# Side-chain swaps in a minibinder against a peptidylprolyl isomerase

An arginine at the head of a glycine-rich loop was the landmark of this site on the target, a eukaryotic peptidylprolyl isomerase. The binder was a 63-residue pair of helices. All complexes were modelled, and all outcomes were predicted rather than measured.

Target sequence: MGVDIVNIKDGDGVNFPKVGDTVRIHYTGTLKSDGKQFDSSVTRNRPFETQIGVGNVIRGWDEGVPKLSLGQKAKLIISSDFGYGARGAGGGSIPPNADLVFEVELLAINGKGVA

Starting binder: SPEEDRQLEAAMDLFEFLHTMLARAARRGGRGVSEREFRIMDRLYRIAKEFIDRKVRERRARQ

Predicted starting complex, target first:
């Protein structure tokens, strides 16, 4: 599987994003190879808001985030083909064929959530 | 300041838009986006991120 989920903090266990839902997420992304952080919404204190399941984020998020319940914090361990692939991204901060680790916290689904 | 807040908000909007576009390009194997177009979007993404990160650091230093 191209995304593995390692739970950190349980969510409510009942509210899961559906395809097309807008989610609000805090994330910190690191390279799996060396742990180097390439981005974090936490450091800029601005959660990322996106429509999930519709191809607006990398595949690892589209497949991984719907498995989290509201309030859950987890690591998404994403193979490069579910990430940015051979092209990489981030102006070089995500090199070609990089496996990624995202620590994510699902803060809201369609504007309803913890904050 | 209100002007600084508007600039930061605009940069964050741009960053999030480019984040979506780069993810779409990665998902489709680059269909509909030339290598040159991808590199322009990726460069603008980096510039926006660097601007945002600097402004956040400046705000923390003032607080």
């Amino acid at each position: 599987m191209g995304v593995d989920i390692v739970n950190i903090k349980d969510g409510d266990g009942v509210n899961f994003p559906k395809v097309g839902d807008t989610v609000r997420i805090h994330y910190t992304g690191t390279l799996k190879s060396d742990g180097k952080q390439f981005d974090s919404s936490v450091t800029r204190n601005r959660p990322f808001e996106t429509q999930i399941g519709v191809g607006n984020v990398i595949r690892g998020w589209d497949e991984g985030v719907p498995k989290l319940s509201l309030g859950q914090k987890a690591k998404l361990i994403i193979s490069s083909d579910f990430g940015y692939g051979a092209r990489g991204a981030g102006g070089g901060s995500i090199p070609p064929n990089a496996d990624l680790v995202f620590e994510v916290e699902l803060l809201a689904i369609n504007g309803k959530g913890v904050a | 300041s209100p002007e600084e807040d508007r600039q930061l908000e605009a940069a964050m909007d741009l960053f999030e838009f480019l984040h979506t576009m780069l993810a779409r390009a990665a998902r489709r194997g680059g269909r509909g986006v030339s290598e040159r177009e991808f590199r322009i979007m990726d460069r603008l993404y980096r510039i926006a991120k660097e601007f945002i990160d600097r402004k956040v650091r400046e705000r923390r230093a003032r607080q």

Each variant was built on and compared with the reference, the best design up to that point.

## F38T/I52W

For the binder carrying F38T/I52W, predicted association was strongly disfavored relative to the reference. On helix 2, binder F38 had rested against target R87, and binder I52 against target R44. The variant could not be placed reliably, so no new contacts explained the loss.

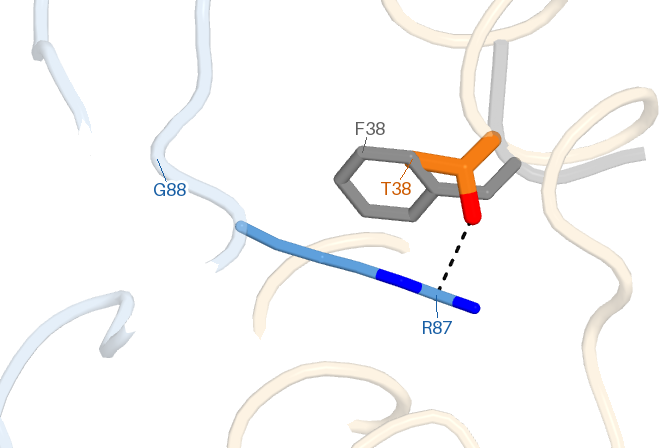
F38T near target R87 and G88, with the old side chain gray, the new one orange and target residues blue. These views use one predicted model apiece and draw its polar contacts as dashes; some don't hold up in repeat predictions, and the text doesn't count them.

## E16M/E35Q

E16M/E35Q was predicted to bind more weakly than the reference. On helix 1, M16 still met target F48 but lost the salt bridge to target R46. On helix 2, Q35 gave up the bridge to target R87. Removing both charge pairs probably accounted for the decline.

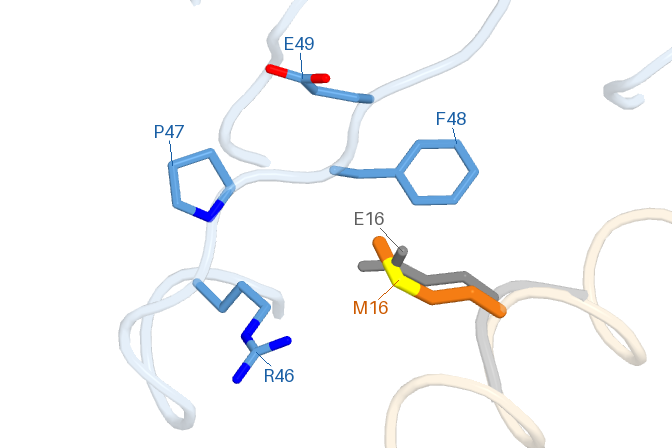
E16M beside target R46, P47 and F48.

## E16V/L22V

The computed verdict on E16V/L22V was essentially unchanged binding, and the reference stayed. Binder V16 kept target F48 without the bridge to target R46, while V22 on helix 1 settled against target Y84, which leucine had only grazed. Gains and losses, here and elsewhere, may have cancelled.

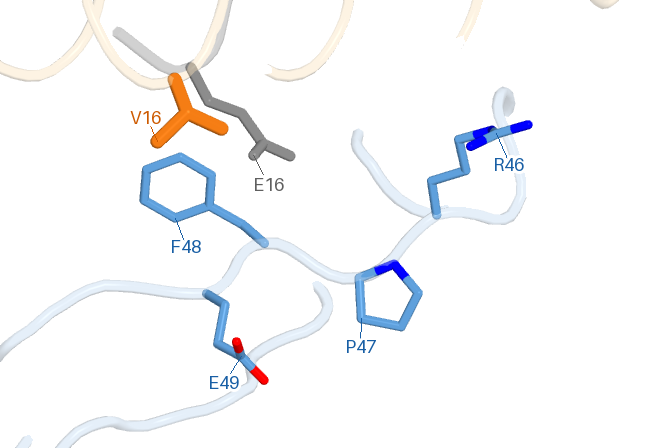
E16V beside target R46, P47 and F48.

## T20N/V33D

T20N/V33D left the binder's predicted hold looser. Binder T20 had leaned on target N56, which N20 only brushed. In the binder's loop, D33 remained marginal to target R87, forming no salt bridge despite its complementary charge.

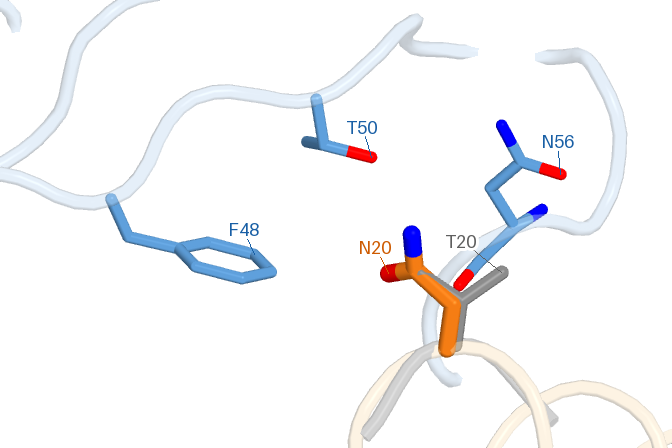
T20N among target F48, T50 and N56.

## R24N/E35Y

For R24N/E35Y, predicted binding was far lower. Binder R24 had hydrogen-bonded to target N56, and binder E35 had paired with target R87. Disturbing polar anchors on both helices was a plausible cause, though no dependable complex emerged.

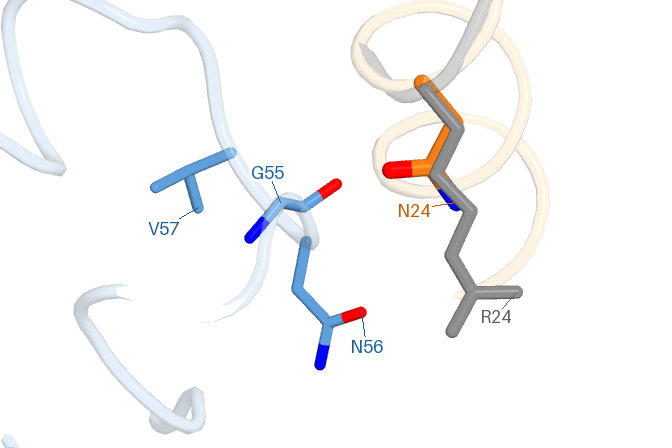
R24N near target G55, N56 and V57.

## T20A/R46H

With T20A/R46H, the design was expected to bind more loosely. The small binder A20 scarcely reached target N56, although binder H46 gained a hydrogen bond to the target G90 backbone. Both variants replacing T20 thus lost packing and fared worse, suggesting that threonine fitted here.

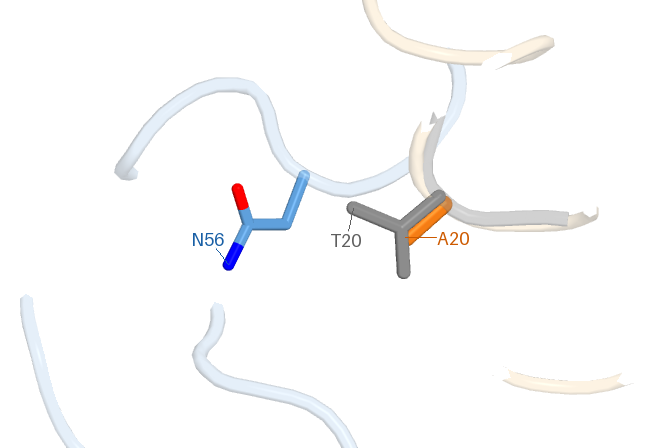
T20A beside target N56.

## L22F/K49H

For the binder carrying L22F/K49H, predicted association was favored, and it became the reference. Binder F22 lay against target Y84 and A89, plausibly because its ring spanned a gap that leucine could not. Binder H49 gave up lysine's contact with target D39, which binder F15 now met, and binder R46 gained a hydrogen bond to the target G91 backbone. Neither swap was tested alone.

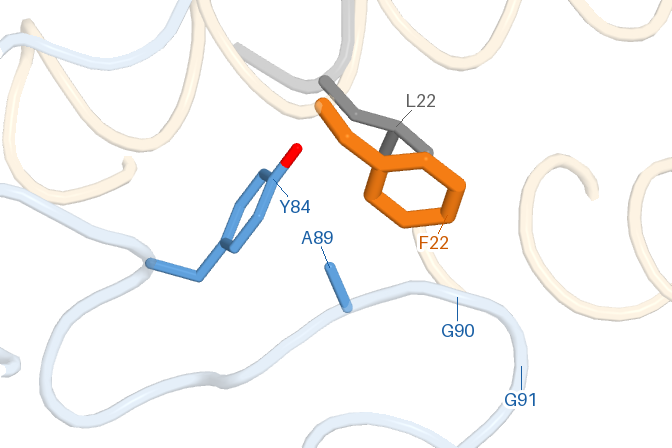
L22F beside target Y84, A89, G90 and G91.

## F22W/D42E

Against the new reference, F22W/D42E was modelled as weaker. Binder W22 extended its contacts to target G90, but binder positions 42 and 46 both lost their hydrogen bonds to the target G91 backbone. Either larger side chain might have disturbed the fit against this loop.

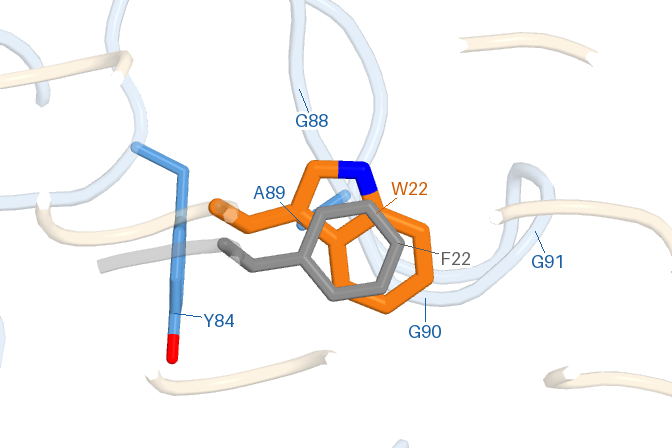
F22W beside target Y84 and the G88 to G91 loop.

## R24Y/R27L

The predicted verdict on R24Y/R27L was reduced binding. Binder Y24 lost target N56 and found no lasting partner. Binder L27 touched target G55 and R59, but lacked arginine's hydrogen bond to the target V57 backbone and its salt bridge to target D62. New hydrogen bonds from the binder's loop to target R87 apparently did not compensate.

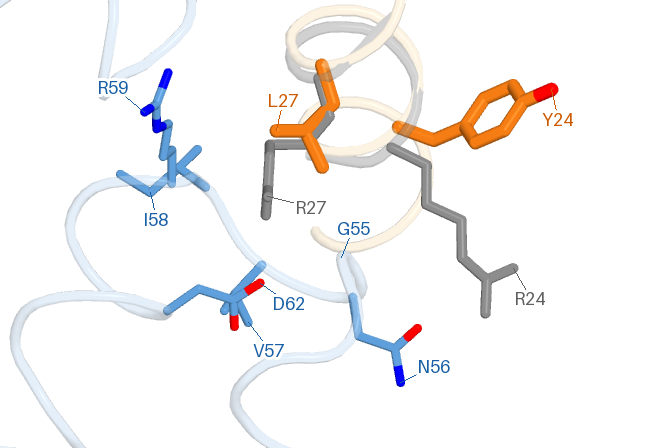
R24Y/R27L near target N56, V57, R59 and D62.

## E16F/A23N

E16F/A23N left the predicted hold far looser, with no trustworthy bound arrangement. Binder A23 had nestled against target V57 and I58, a hydrophobic spot probably ill suited to a larger, polar residue. Binder F16 also lacked the charge to pair with target R46.

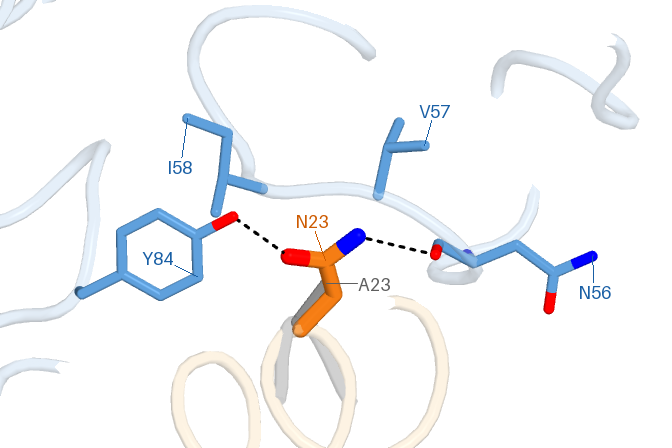
A23N near target V57, I58 and Y84.

## F38N/I52V

For F38N/I52V, computed binding was lower. Binder N38 and V52 still touched target R87 and R44, respectively, but these smaller side chains probably covered less of each arginine. Binder D42 also lost its hydrogen bond to target G91.

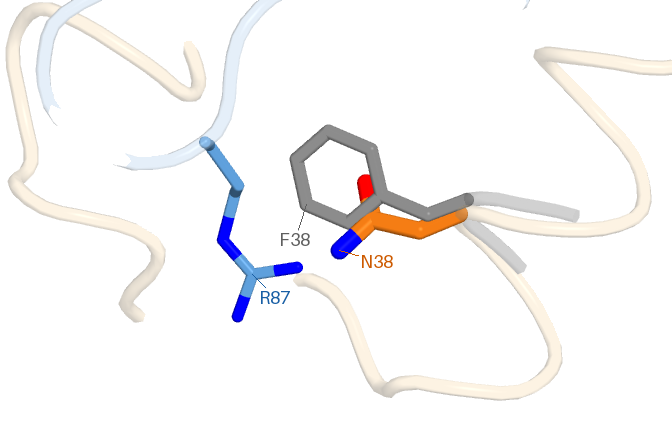
F38N beside target R87.

## A23H/F38E

With A23H/F38E, the design was predicted to bind far more loosely, and its placement was uncertain. Binder H23 may have crowded target V57 and I58. Binder E38 offered target R87 an opposite charge, but removed the flat ring that had lain against it.

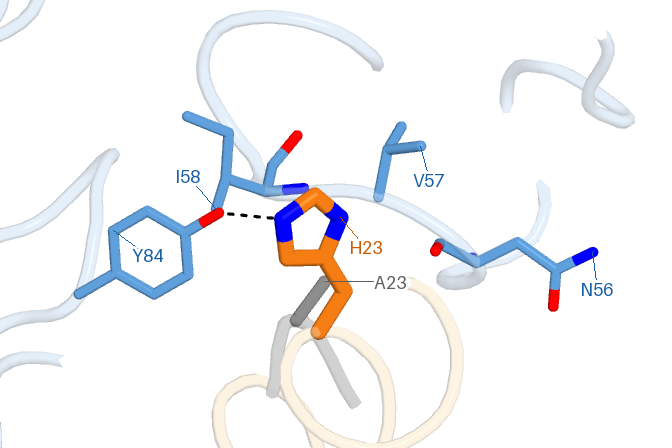
A23H near target V57, I58 and Y84.

## R27H/D42Q

For the binder carrying R27H/D42Q, modelled association was favored, making it the reference. Binder H27 kept the hydrogen bond to the target V57 backbone and met target G55 and R59, without the bridge to target D62. Binder Q42 touched target G91 but lost the hydrogen bond there.

The backbones of binder G30 and V33 gained hydrogen bonds to target R87. These had also appeared with R24Y/R27L, so they alone seemed insufficient to explain the gain.

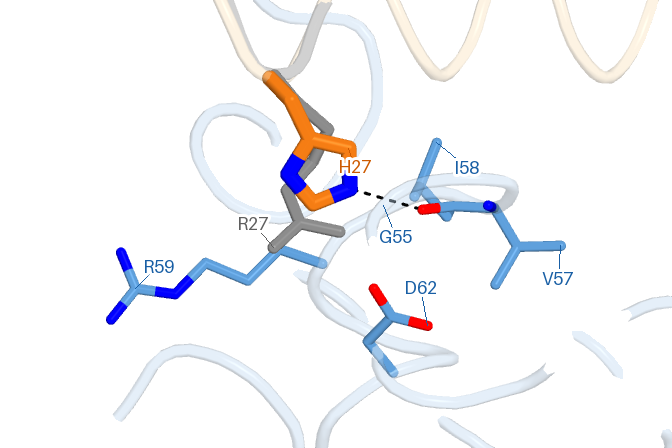
R27H among target G55, V57, R59 and D62.

## F22I/R46T

F22I/R46T was predicted to be far weaker than this reference. Binder I22 kept target Y84 but lost target A89 and G90, while the short binder T46 lost the hydrogen bond to target G91. Both swaps withdrew from the glycine-rich loop, a likely reason for so large a drop.

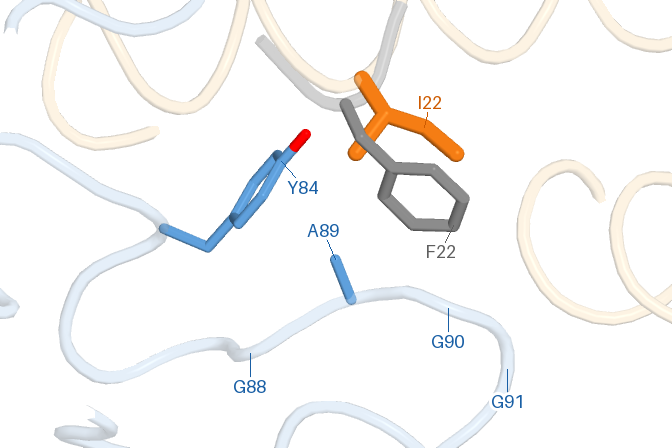
F22I beside target Y84 and the G88 to G91 loop.

## R24N/I52V

The computed verdict on R24N/I52V was reduced binding. Binder N24 hydrogen-bonded to the target G55 backbone instead of target N56, and binder V52 stayed against target R44. The changed partner, the smaller hydrophobic surface or both could have been responsible.

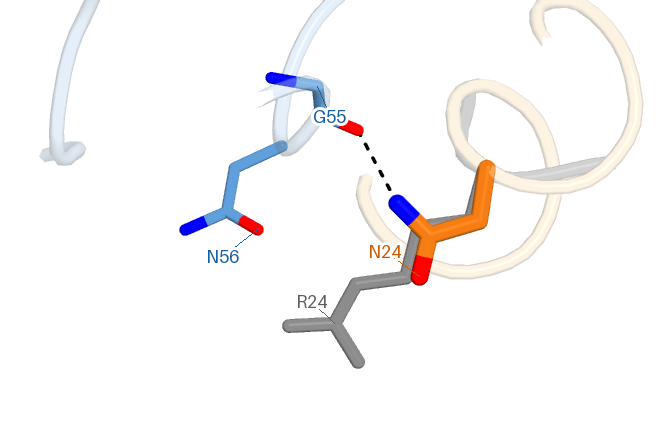
R24N beside target G55 and N56.

## F15L/H19A

F15L/H19A left the predicted hold tighter, and this variant became the reference. On helix 1, L15 only skimmed target D39 and R44, where phenylalanine had rested, and A19 lost histidine's hydrogen bond to target D39. The contacts did not explain the improvement.

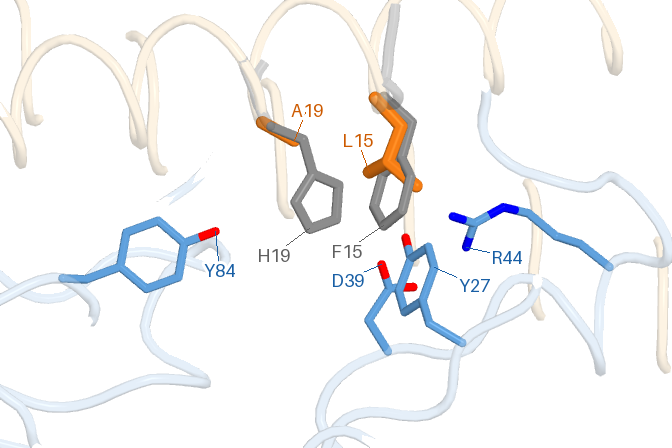
F15L/H19A near target Y27, D39, R44 and Y84.

## E35S/F38G

For E35S/F38G, expected binding was lower. Binder S35 lost the salt bridge to target R87, and binder G38 hardly reached that arginine. Stripping away both its charge partner and its aromatic cover was the probable cost, and glycine may also have destabilized helix 2.

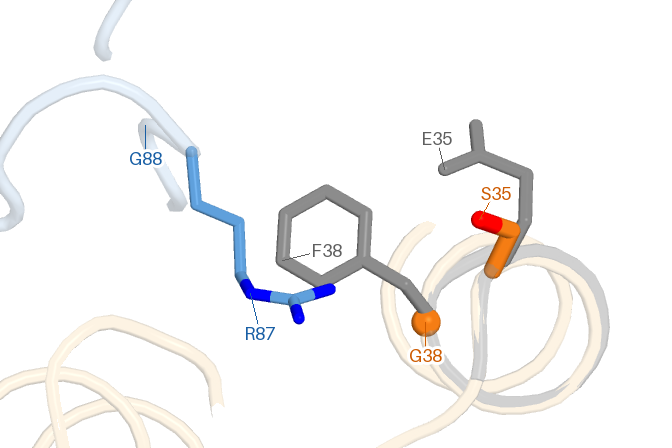
E35S/F38G beside target R87 and G88.

## The final design

The best design carried F15L/H19A/L22F/R27H/D42Q/K49H and was predicted to bind far better than the start, with a confidently modelled interface.

Final binder: SPEEDRQLEAAMDLLEFLATMFARAAHRGGRGVSEREFRIMQRLYRIAHEFIDRKVRERRARQ

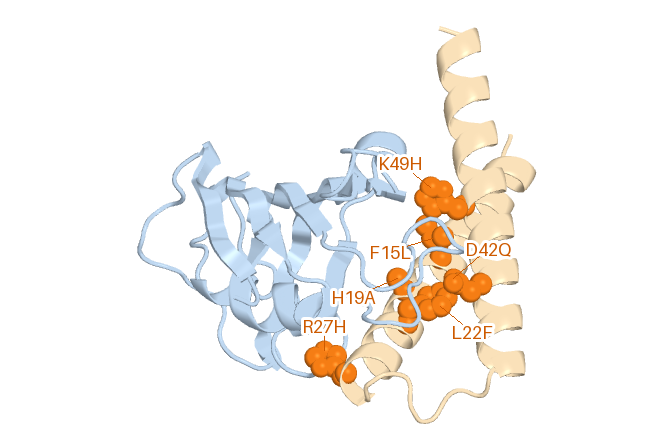
The final complex, with the target pale blue, the binder pale orange and side chains that differ from the start as orange spheres.

## What the target wanted

The predictions favored surrounding target R87 with an acid at binder position 35, an aromatic ring at 38 and backbone hydrogen bonds from the binder's loop. Next to it, target Y84 and the glycine-rich loop were best served by designs with binder F22 and R46, joined in the final complex by Q42 and Y45.

Along target G55 to R59, they favored a binder with threonine at 20, a small alanine at 23, arginine at 24 and a hydrogen-bonding histidine at 27. Binder acids E9, D13 and E16 paired with target R46, although one variant tolerated losing E16. Hydrophobic binder M12, I52 and V56 covered target R44, and smaller residues at binder 15 and 19 were favored together.

The predictions disfavored variants that enlarged binder A23, replaced T20, R24, E35 or F38, or retreated from the glycine-rich loop. Because every swap came paired with another, each single-position preference remained an inference.